# Side-chain requirements for a minibinder to a CopZ family copper chaperone

The starting design is a helical minibinder of 69 residues, and the prediction finds no reliable way to seat it on its target, a CopZ family copper chaperone from Acidobacteriota. The target sequence used here may represent a single domain of that protein.

Target sequence: MSDSCAVPGSTESCDIVVSQADAKTETRCSACGTEGRPVERQTVLHHVKHEHLERVSDEAFRFCGDQQCPVVYYGDRETRFSVDEMRELVGAKATGDARPICYCFGFTEGDAREEIVHTGKSTIPATVSGLIKAGRCACEVRNPSGACCLGEVNRTVKRLTAERETSMKETLTPADDCCAR

Starting design: NEKEEKRREKLYKLVEEFGRKKFGKKPYVANALLDAAIEALLKYGKIFMKKLIKDDKEMRKKFEEFLAQ

Predicted complex (target, then binder):
């Protein structure tokens, strides 16, 4: 529920929000039904392969983040762009070390894993946060979702840290780390 | 081809101008758009700009002048 739907003391804003029918059906991915995030035209233009640019209409596009869904962008008049129509890997759709987690600054899942494997920690979240605060972020264009990269960076680091802890438990069962004794 | 290269340079200037106009205090967003235009062949760069500019009357006029060349 957004602020525009809330009632700041007026029932007439309900008439404006009557485009709710638009929000209920127009917001879901036409392929998988998942709620997509609105994206700006410049973001879609940045990520779609050049040979598909003519299909970028004046539709209101959303980004589908469902990992198992091949659709990356879908418009409110049913135009769709799939992963194979993107110029670069889309982190929400990819797996493995090449998966991008911060497009502006070039960090991948592999970068985070390497640090975490070696030190148990990653400096990437603090580095990205500092660069964003310095005004160097272009996530609204470089991230296919148009979202800030910190969310995915933090989720990835949390997941990889948990995976390392599980791996260390398996190693420590053979008792090769004195700190676990 | 030298003629194509000169037209690419003009297209790059249009992308840079639009990026600065729309994202003036966010130069890194403008740079991202310029990167996309640099990777485009001239044909696709024209399509890119047509879709990007859309509703900006001033930039559309400049783009039409570019197309007339």
């Amino acid at each position: 529920m957004s602020d525009s739907c809330a009632v700041p003391g007026s029932t007439e804003s309900c008439d404006i929000v009557v485009s709710q029918a638009d929000a209920k059906t127009e917001t879901r991915c036409s392929a998988c039904g998942t709620e997509g995030r609105p994206v700006e035209r410049q973001t879609v233009l940045h990520h779609v392969k050049h040979e598909h640019l003519e299909r970028v209409s004046d539709e209101a596009f959303r980004f589908c983040g469902d990992q198992q869904c091949p659709v990356v962008y879908y418009g409110d008049r049913e135009t769709r762009f799939s992963v194979d129509e993107m110029r670069e890997l889309v982190g929400a759709k990819a797996t493995g070390d090449a998966r991008p987690i911060c497009y502006c600054f070039g960090f991948t899942e592999g970068d985070a894993r390497e640090e975490i494997v070696h030190t148990g920690k990653s400096t990437i979240p603090a580095t990205v946060s500092g660069l964003i605060k310095a005004g160097r972020c272009a996530c609204e264009v470089r991230n296919p979702s148009g979202a800030c990269c910190l969310g995915e960076v933090n989720r990835t680091v949390k997941r990889l840290t948990a995976e390392r802890e599980t791996s260390m438990k398996e190693t420590l069962t053979p008792a090769d780390d004195c700190c676990a004794r | 081809n030298e003629k194509e290269e000169k037209r690419r340079e003009k297209l790059y200037k249009l992308v840079e101008e639009f990026g600065r106009k729309k994202f003036g205090k966010k130069p890194y967003v403008a740079n991202a758009l310029l990167d996309a235009a640099i990777e485009a062949l001239l044909k696709y760069g024209k399509i890119f700009m047509k879709k990007l500019i859309k509703d900006d009357k001033e930039m559309r006029k400049k783009f039409e002048e570019f197309l007339a060349q």

All structures and binding outcomes here are computed, reflecting predicted interface quality without experimental support. Each candidate is made from the best design so far, called the incumbent, and is compared with it.

1. The first candidate has tyrosine in place of Phe23, a binder loop residue with no assignable partner on the target. The variant is predicted to bind about as strongly as the incumbent, and the edit is not kept. Its placement is still uncertain, and the added hydroxyl appears to make little difference.

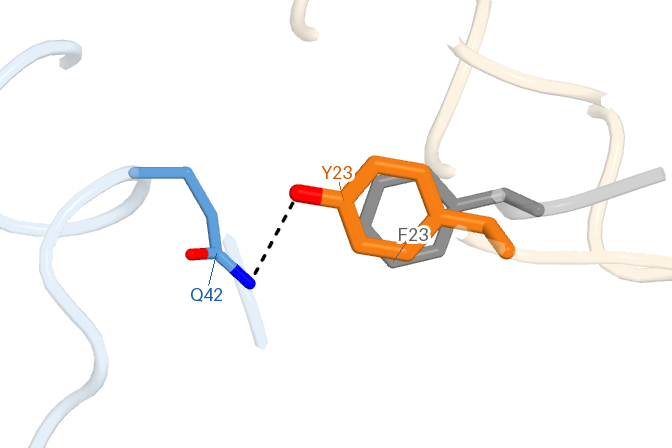
Tyrosine (orange) in place of the binder's Phe23 (gray), with target Gln42 (blue). Here and below, any dashes link polar atoms that lie close in one sampled model; some don't hold up in repeat predictions, and the text doesn't count them.

2. Glutamine in place of Ile47 alters a site in the binder's third helix whose contacts are unresolved. When binding is assessed by computation, the variant is weaker than the incumbent. No dependable pose emerges, although the exchange of a branched hydrocarbon for a polar amide may remove useful hydrophobic surface.

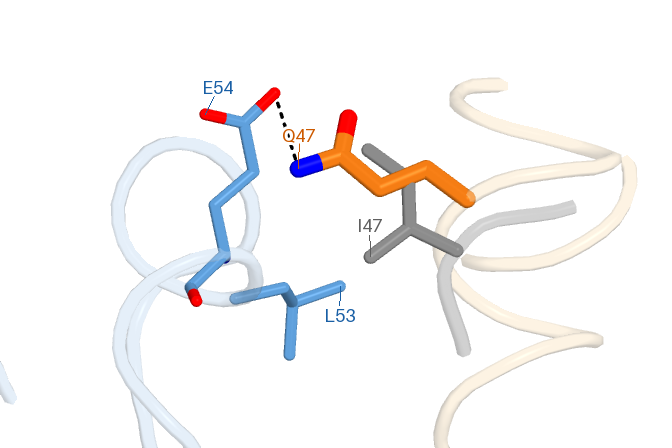
Glutamine in place of the binder's Ile47, with target Leu53 and Glu54.

3. This candidate has asparagine in place of Leu52, also in the third helix and without established contacts. In predicted standing, it underperforms the incumbent. Its position on the target is undetermined, but a shorter, polar side chain is plausibly a poor substitute for leucine in both packing and helix formation.

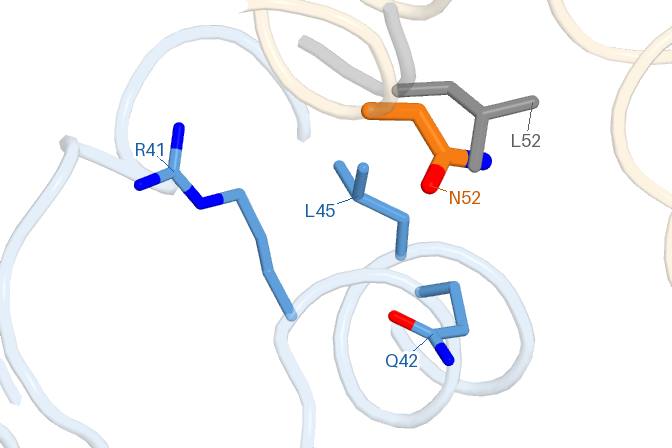
Asparagine in place of the binder's Leu52, with target Arg41, Gln42 and Leu45.

4. Leucine in place of Phe48 changes another third-helix residue whose partners are unknown. According to the prediction, the variant binds the target worse than the incumbent. No new contacts can be assigned. Since leucine is also hydrophobic, the size or flat shape of the ring may be what matters.

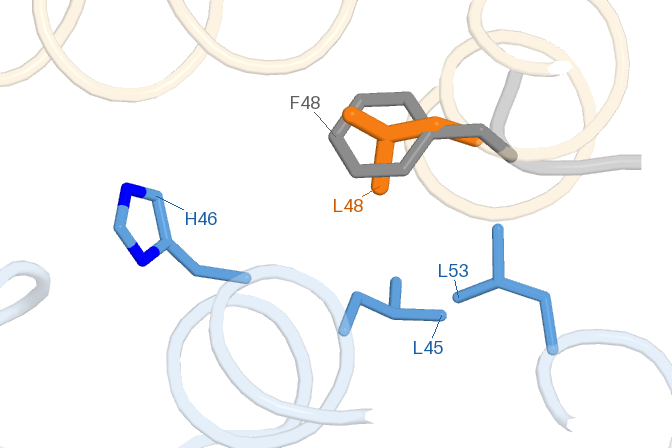
Leucine in place of the binder's Phe48, with target Leu45, His46 and Leu53.

5. Here glutamate in place of Phe48 is examined, again with no defined contacts for the original ring. Predicted binding is diminished by the edit, and the pose stays doubtful. Taken with the leucine result, this suggests that neither a smaller hydrocarbon nor a charged group reproduces what the aromatic ring provides.

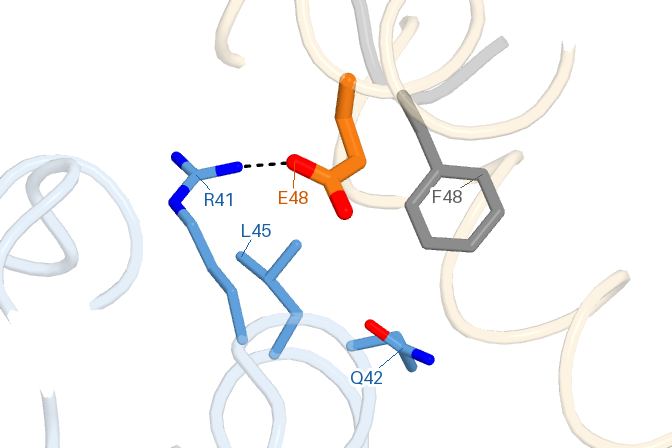
Glutamate in place of the binder's Phe48, with the old binder laid onto the new pose and target Arg41, Gln42 and Leu45 drawn.

6. Tryptophan in place of Lys51 puts a bulky ring at a third-helix site with no known partners. Modelled binding by the variant trails that of the incumbent. Without a trustworthy pose, the loss could be attributed either to the added bulk or to the missing amine.

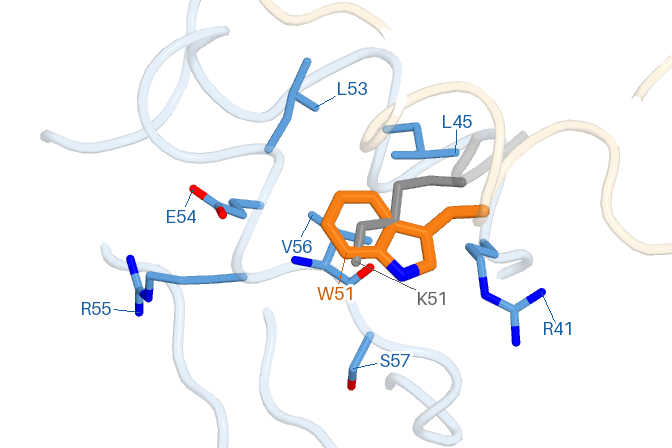
Tryptophan in place of the binder's Lys51, with target Arg41, Leu45 and Leu53 through Ser57.

7. Aspartate in place of Lys51 shortens the same unplaced side chain and reverses its charge. This variant is predicted to bind less strongly than the incumbent, and its contacts remain undefined. Since both a large and a small replacement lose ground, excess bulk alone is an unlikely explanation.

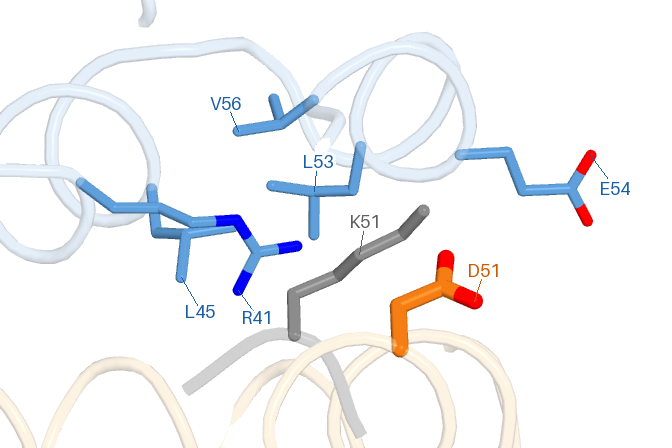
Aspartate in place of the binder's Lys51, with target Arg41, Leu45, Leu53, Glu54 and Val56.

8. Lysine in place of Ile47 brings a positive charge to a position whose neighbours on the target are still uncertain. The computed assessment has the variant binding less strongly than the incumbent. It yields no firm pose, but the agreement with the glutamine result points to a preference for a nonpolar side chain.

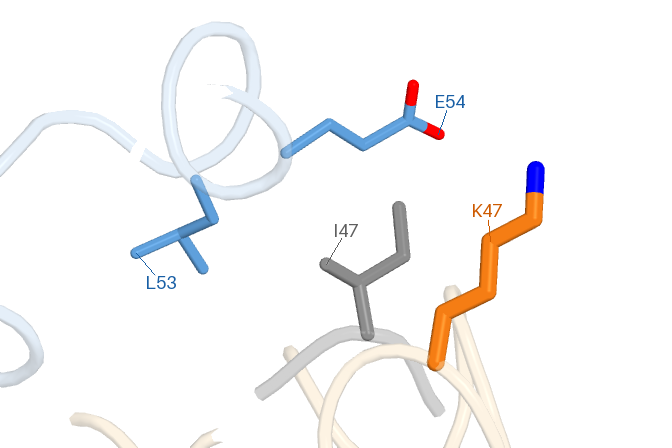
Lysine in place of the binder's Ile47, with target Leu53 and Glu54.

9. Valine in place of Leu52 keeps hydrocarbon at a site whose contacts are unassigned. The candidate is predicted to underperform the incumbent and cannot be placed reliably. Valine and asparagine are both shorter than leucine and less suited to a helix, so either reach or helix stability could account for the two results.

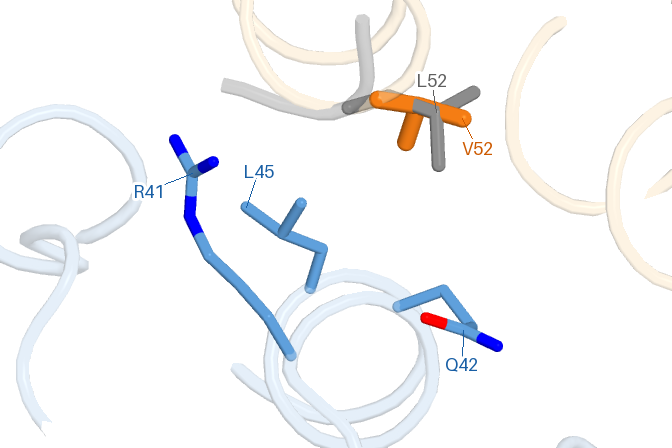
Valine in place of the binder's Leu52, with target Arg41, Gln42 and Leu45.

10. Alanine in place of Leu33 trims a residue of the binder's second helix that has no established partner. The prediction is that this variant binds worse than the incumbent. Its orientation is unresolved, but because alanine suits helices well, lost packing within the binder or against the target is a plausible cause.

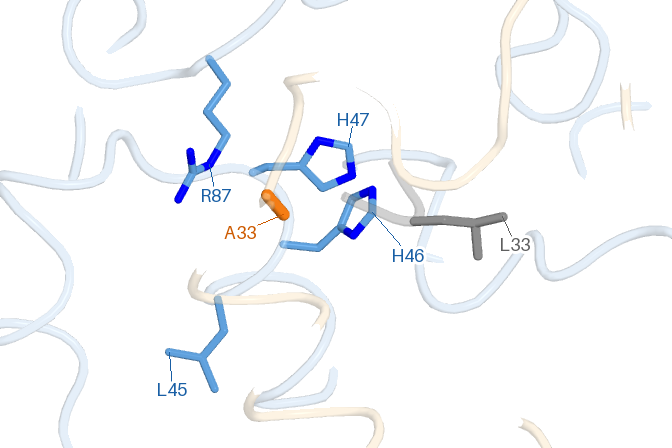
Alanine in place of the binder's Leu33, with the old binder laid onto the new pose and target Leu45, His46, His47 and Arg87 drawn.

11. Methionine in place of Lys51 is examined next, retaining a long, flexible chain where the lysine's contacts are undetermined. Computed binding is reduced, and no secure pose appears. Length and flexibility seem insufficient, which implicates the charged amine. The starting design remains the incumbent.

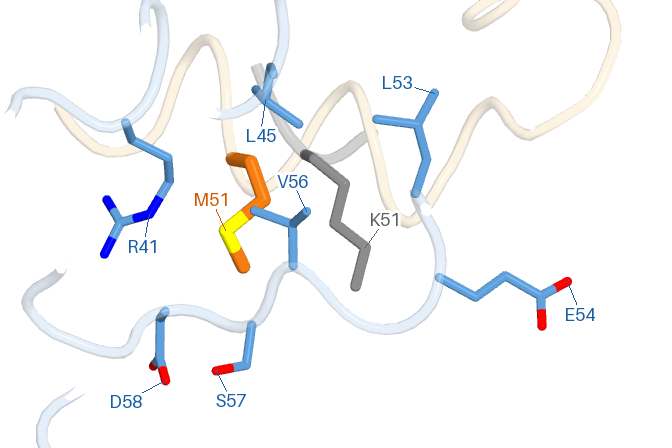
Methionine in place of the binder's Lys51, with target Arg41, Leu45, Leu53, Glu54 and Val56 through Asp58.

12. Phenylalanine in place of Tyr28 removes a hydroxyl from a second-helix residue with no defined contacts. Predicted binding far surpasses that of the incumbent, and the edit is carried forward. The binder now adopts a well-defined pose, with Phe28 against target Arg136. A plain ring may lie more comfortably along the arginine because it has no hydroxyl to strip of water, although this contact alone does not explain so large a change.

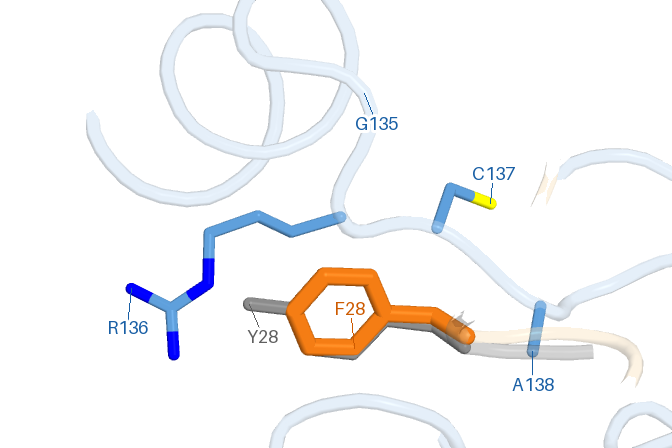
Phenylalanine in place of the binder's Tyr28, with target Gly135, Arg136, Cys137 and Ala138.

13. Built on the Phe28 incumbent, this candidate has leucine in place of Tyr44, a third-helix residue that rests on target His50. It is expected to bind far less strongly, and the edit is dropped. Leu44 meets target Leu53 instead. Elsewhere, binder Phe28, Ala36 and Lys43 gain contacts with target Gly135, His46 and His50, respectively. However, binder Val29 leaves target Glu140, binder Leu33 leaves target Val141, and the salt bridge from binder Glu39 to target Arg87 breaks. The aromatic contact with His50 may therefore help to keep the wider interface in register.

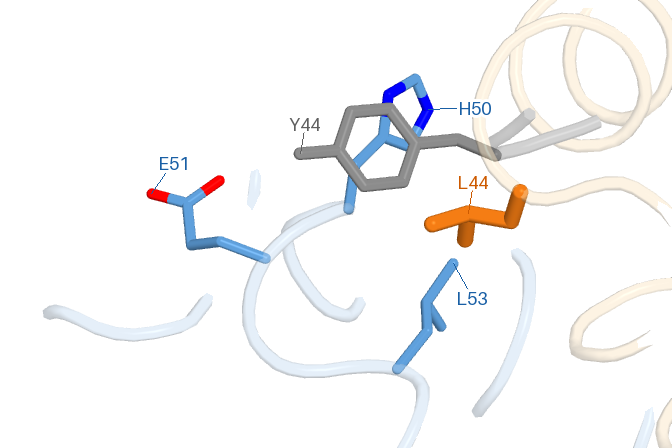
Leucine in place of the binder's Tyr44, with target His50, Glu51 and Leu53.

14. Tyrosine in place of Lys26 changes a binder loop residue that forms a salt bridge with target Glu140. On assessment, modelled binding is far weaker than the incumbent's, and the binder no longer has a dependable pose. A neutral ring cannot replace the charge pair, which probably helps to anchor this loop.

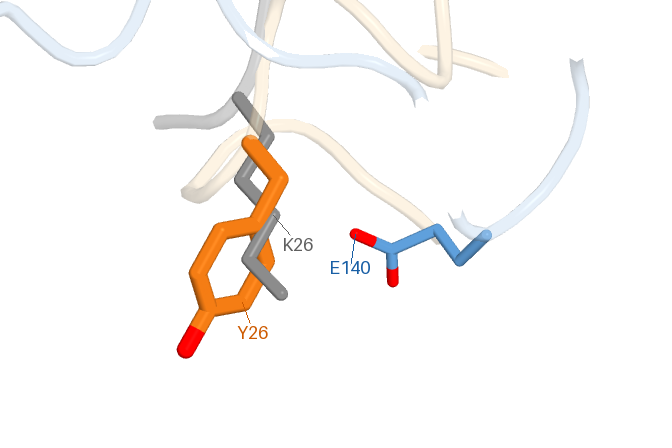
Tyrosine in place of the binder's Lys26, with the variant laid onto the earlier design's pose and target Glu140 drawn.

15. Valine in place of Ala32 enlarges a second-helix residue that sits against target Val141 and Arg142. Its predicted standing is far below the incumbent's. The valine keeps both partners and also presses on target His46 and Ala138, while binder Tyr44 reaches target Glu51. Yet binder Asp35 loses its salt bridge to target Arg142, and binder Lys54 leaves target Asp58 and lies near the like charge of target Arg41. The branched side chain probably acts as a wedge in a tight site, adding local contact at the expense of charge pairing elsewhere.

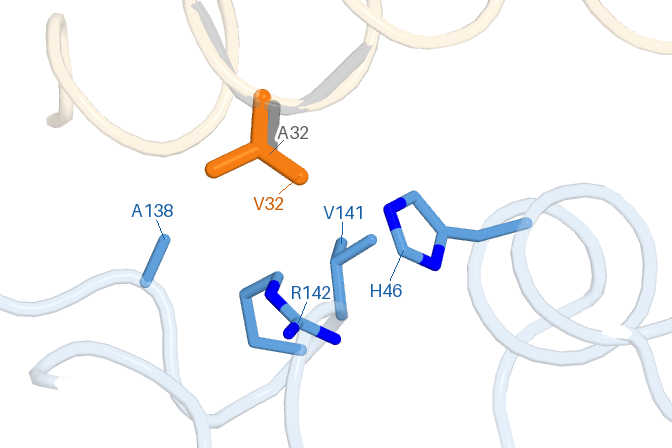
Valine in place of the binder's Ala32, with target His46, Ala138, Val141 and Arg142.

16. This candidate has leucine in place of Lys51. In the incumbent, the lysine lies along target Leu45, Glu54 and Val56 and hydrogen bonds to the backbone of the latter two, while its own backbone bonds to target Arg41. According to the prediction, the variant binds far worse, and its placement becomes uncertain. Leucine has no amine to offer the target's backbone carbonyls. Tryptophan, aspartate and methionine also lack that amine, so its loss could explain every result at this position.

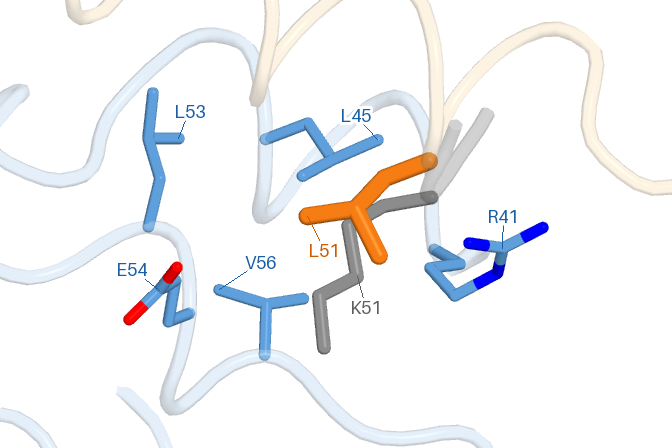
Leucine in place of the binder's Lys51, with target Arg41, Leu45, Leu53, Glu54 and Val56.

17. Here the edit is methionine in place of Ala40, a binder loop residue that touches target His50. Predicted binding is enhanced, and this candidate becomes the incumbent. Met40 retains His50 and extends to target Leu53. Binder Tyr44 gains contact with target Glu51, as does binder Lys51 with target Leu53. Meanwhile, binder Lys54 parts from target Asp58, and binder Asp55 loses its salt bridge to target Arg41. The flexible, nonpolar chain probably fills space beside Leu53 well enough to outweigh these losses.

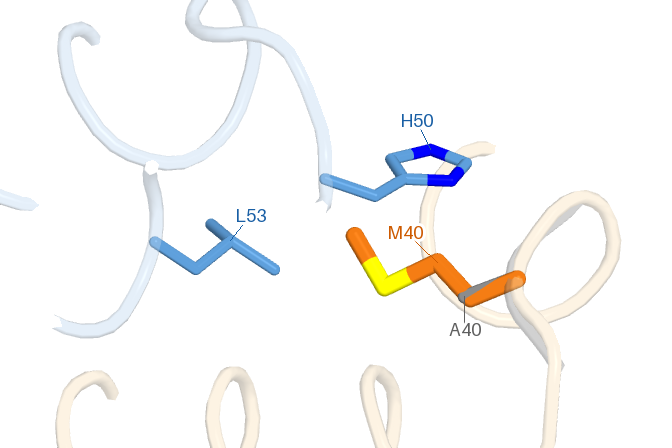
Methionine in place of the binder's Ala40, with target His50 and Leu53.

The best design overall carries phenylalanine in place of Tyr28 and methionine in place of Ala40. Its interface is modelled with confidence, and it is predicted to bind far better than the starting design.

Final design: NEKEEKRREKLYKLVEEFGRKKFGKKPFVANALLDAAIEMLLKYGKIFMKKLIKDDKEMRKKFEEFLAQ

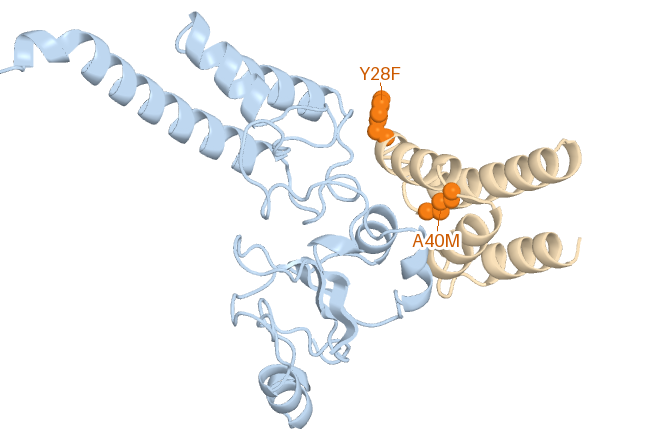
The final complex, with the target in pale blue, the binder in pale orange, and the binder's edited Phe28 and Met40 side chains as orange spheres.

The predictions favor a binder that covers two regions of this target. On the helical region, target Leu45 and Leu53 call for substantial nonpolar side chains: binder Phe48 spans both, Met40 and Ile47 meet Leu53, and Leu52 meets Leu45. Binder Tyr44 sets an aromatic ring against target His50, while binder Phe23, beside target Gln42, tolerates an added hydroxyl, at least in the starting design. Binder position 51 favors lysine, probably because it combines a chain that packs with an amine that bonds to the target backbone.

On the target's loops, the predictions favor phenylalanine at binder position 28 against Arg136, a small residue at 32 against Val141 and Arg142, and leucine at 33 against Val141, with binder Val29 covering target Ala138. Around this patch, binder Lys26, Asp35 and Glu39 pair with target Glu140, Arg142 and Arg87, respectively, although only the first pair is probed by a direct edit.

The binder edits that the predictions disfavor are polar or smaller replacements for the large hydrophobic residues, removal of the lysine at 26 or 51, a ring hydroxyl at 28, and branched bulk at 32. Added volume appears useful where the target leaves room for it, as it does beside His50 and Leu53.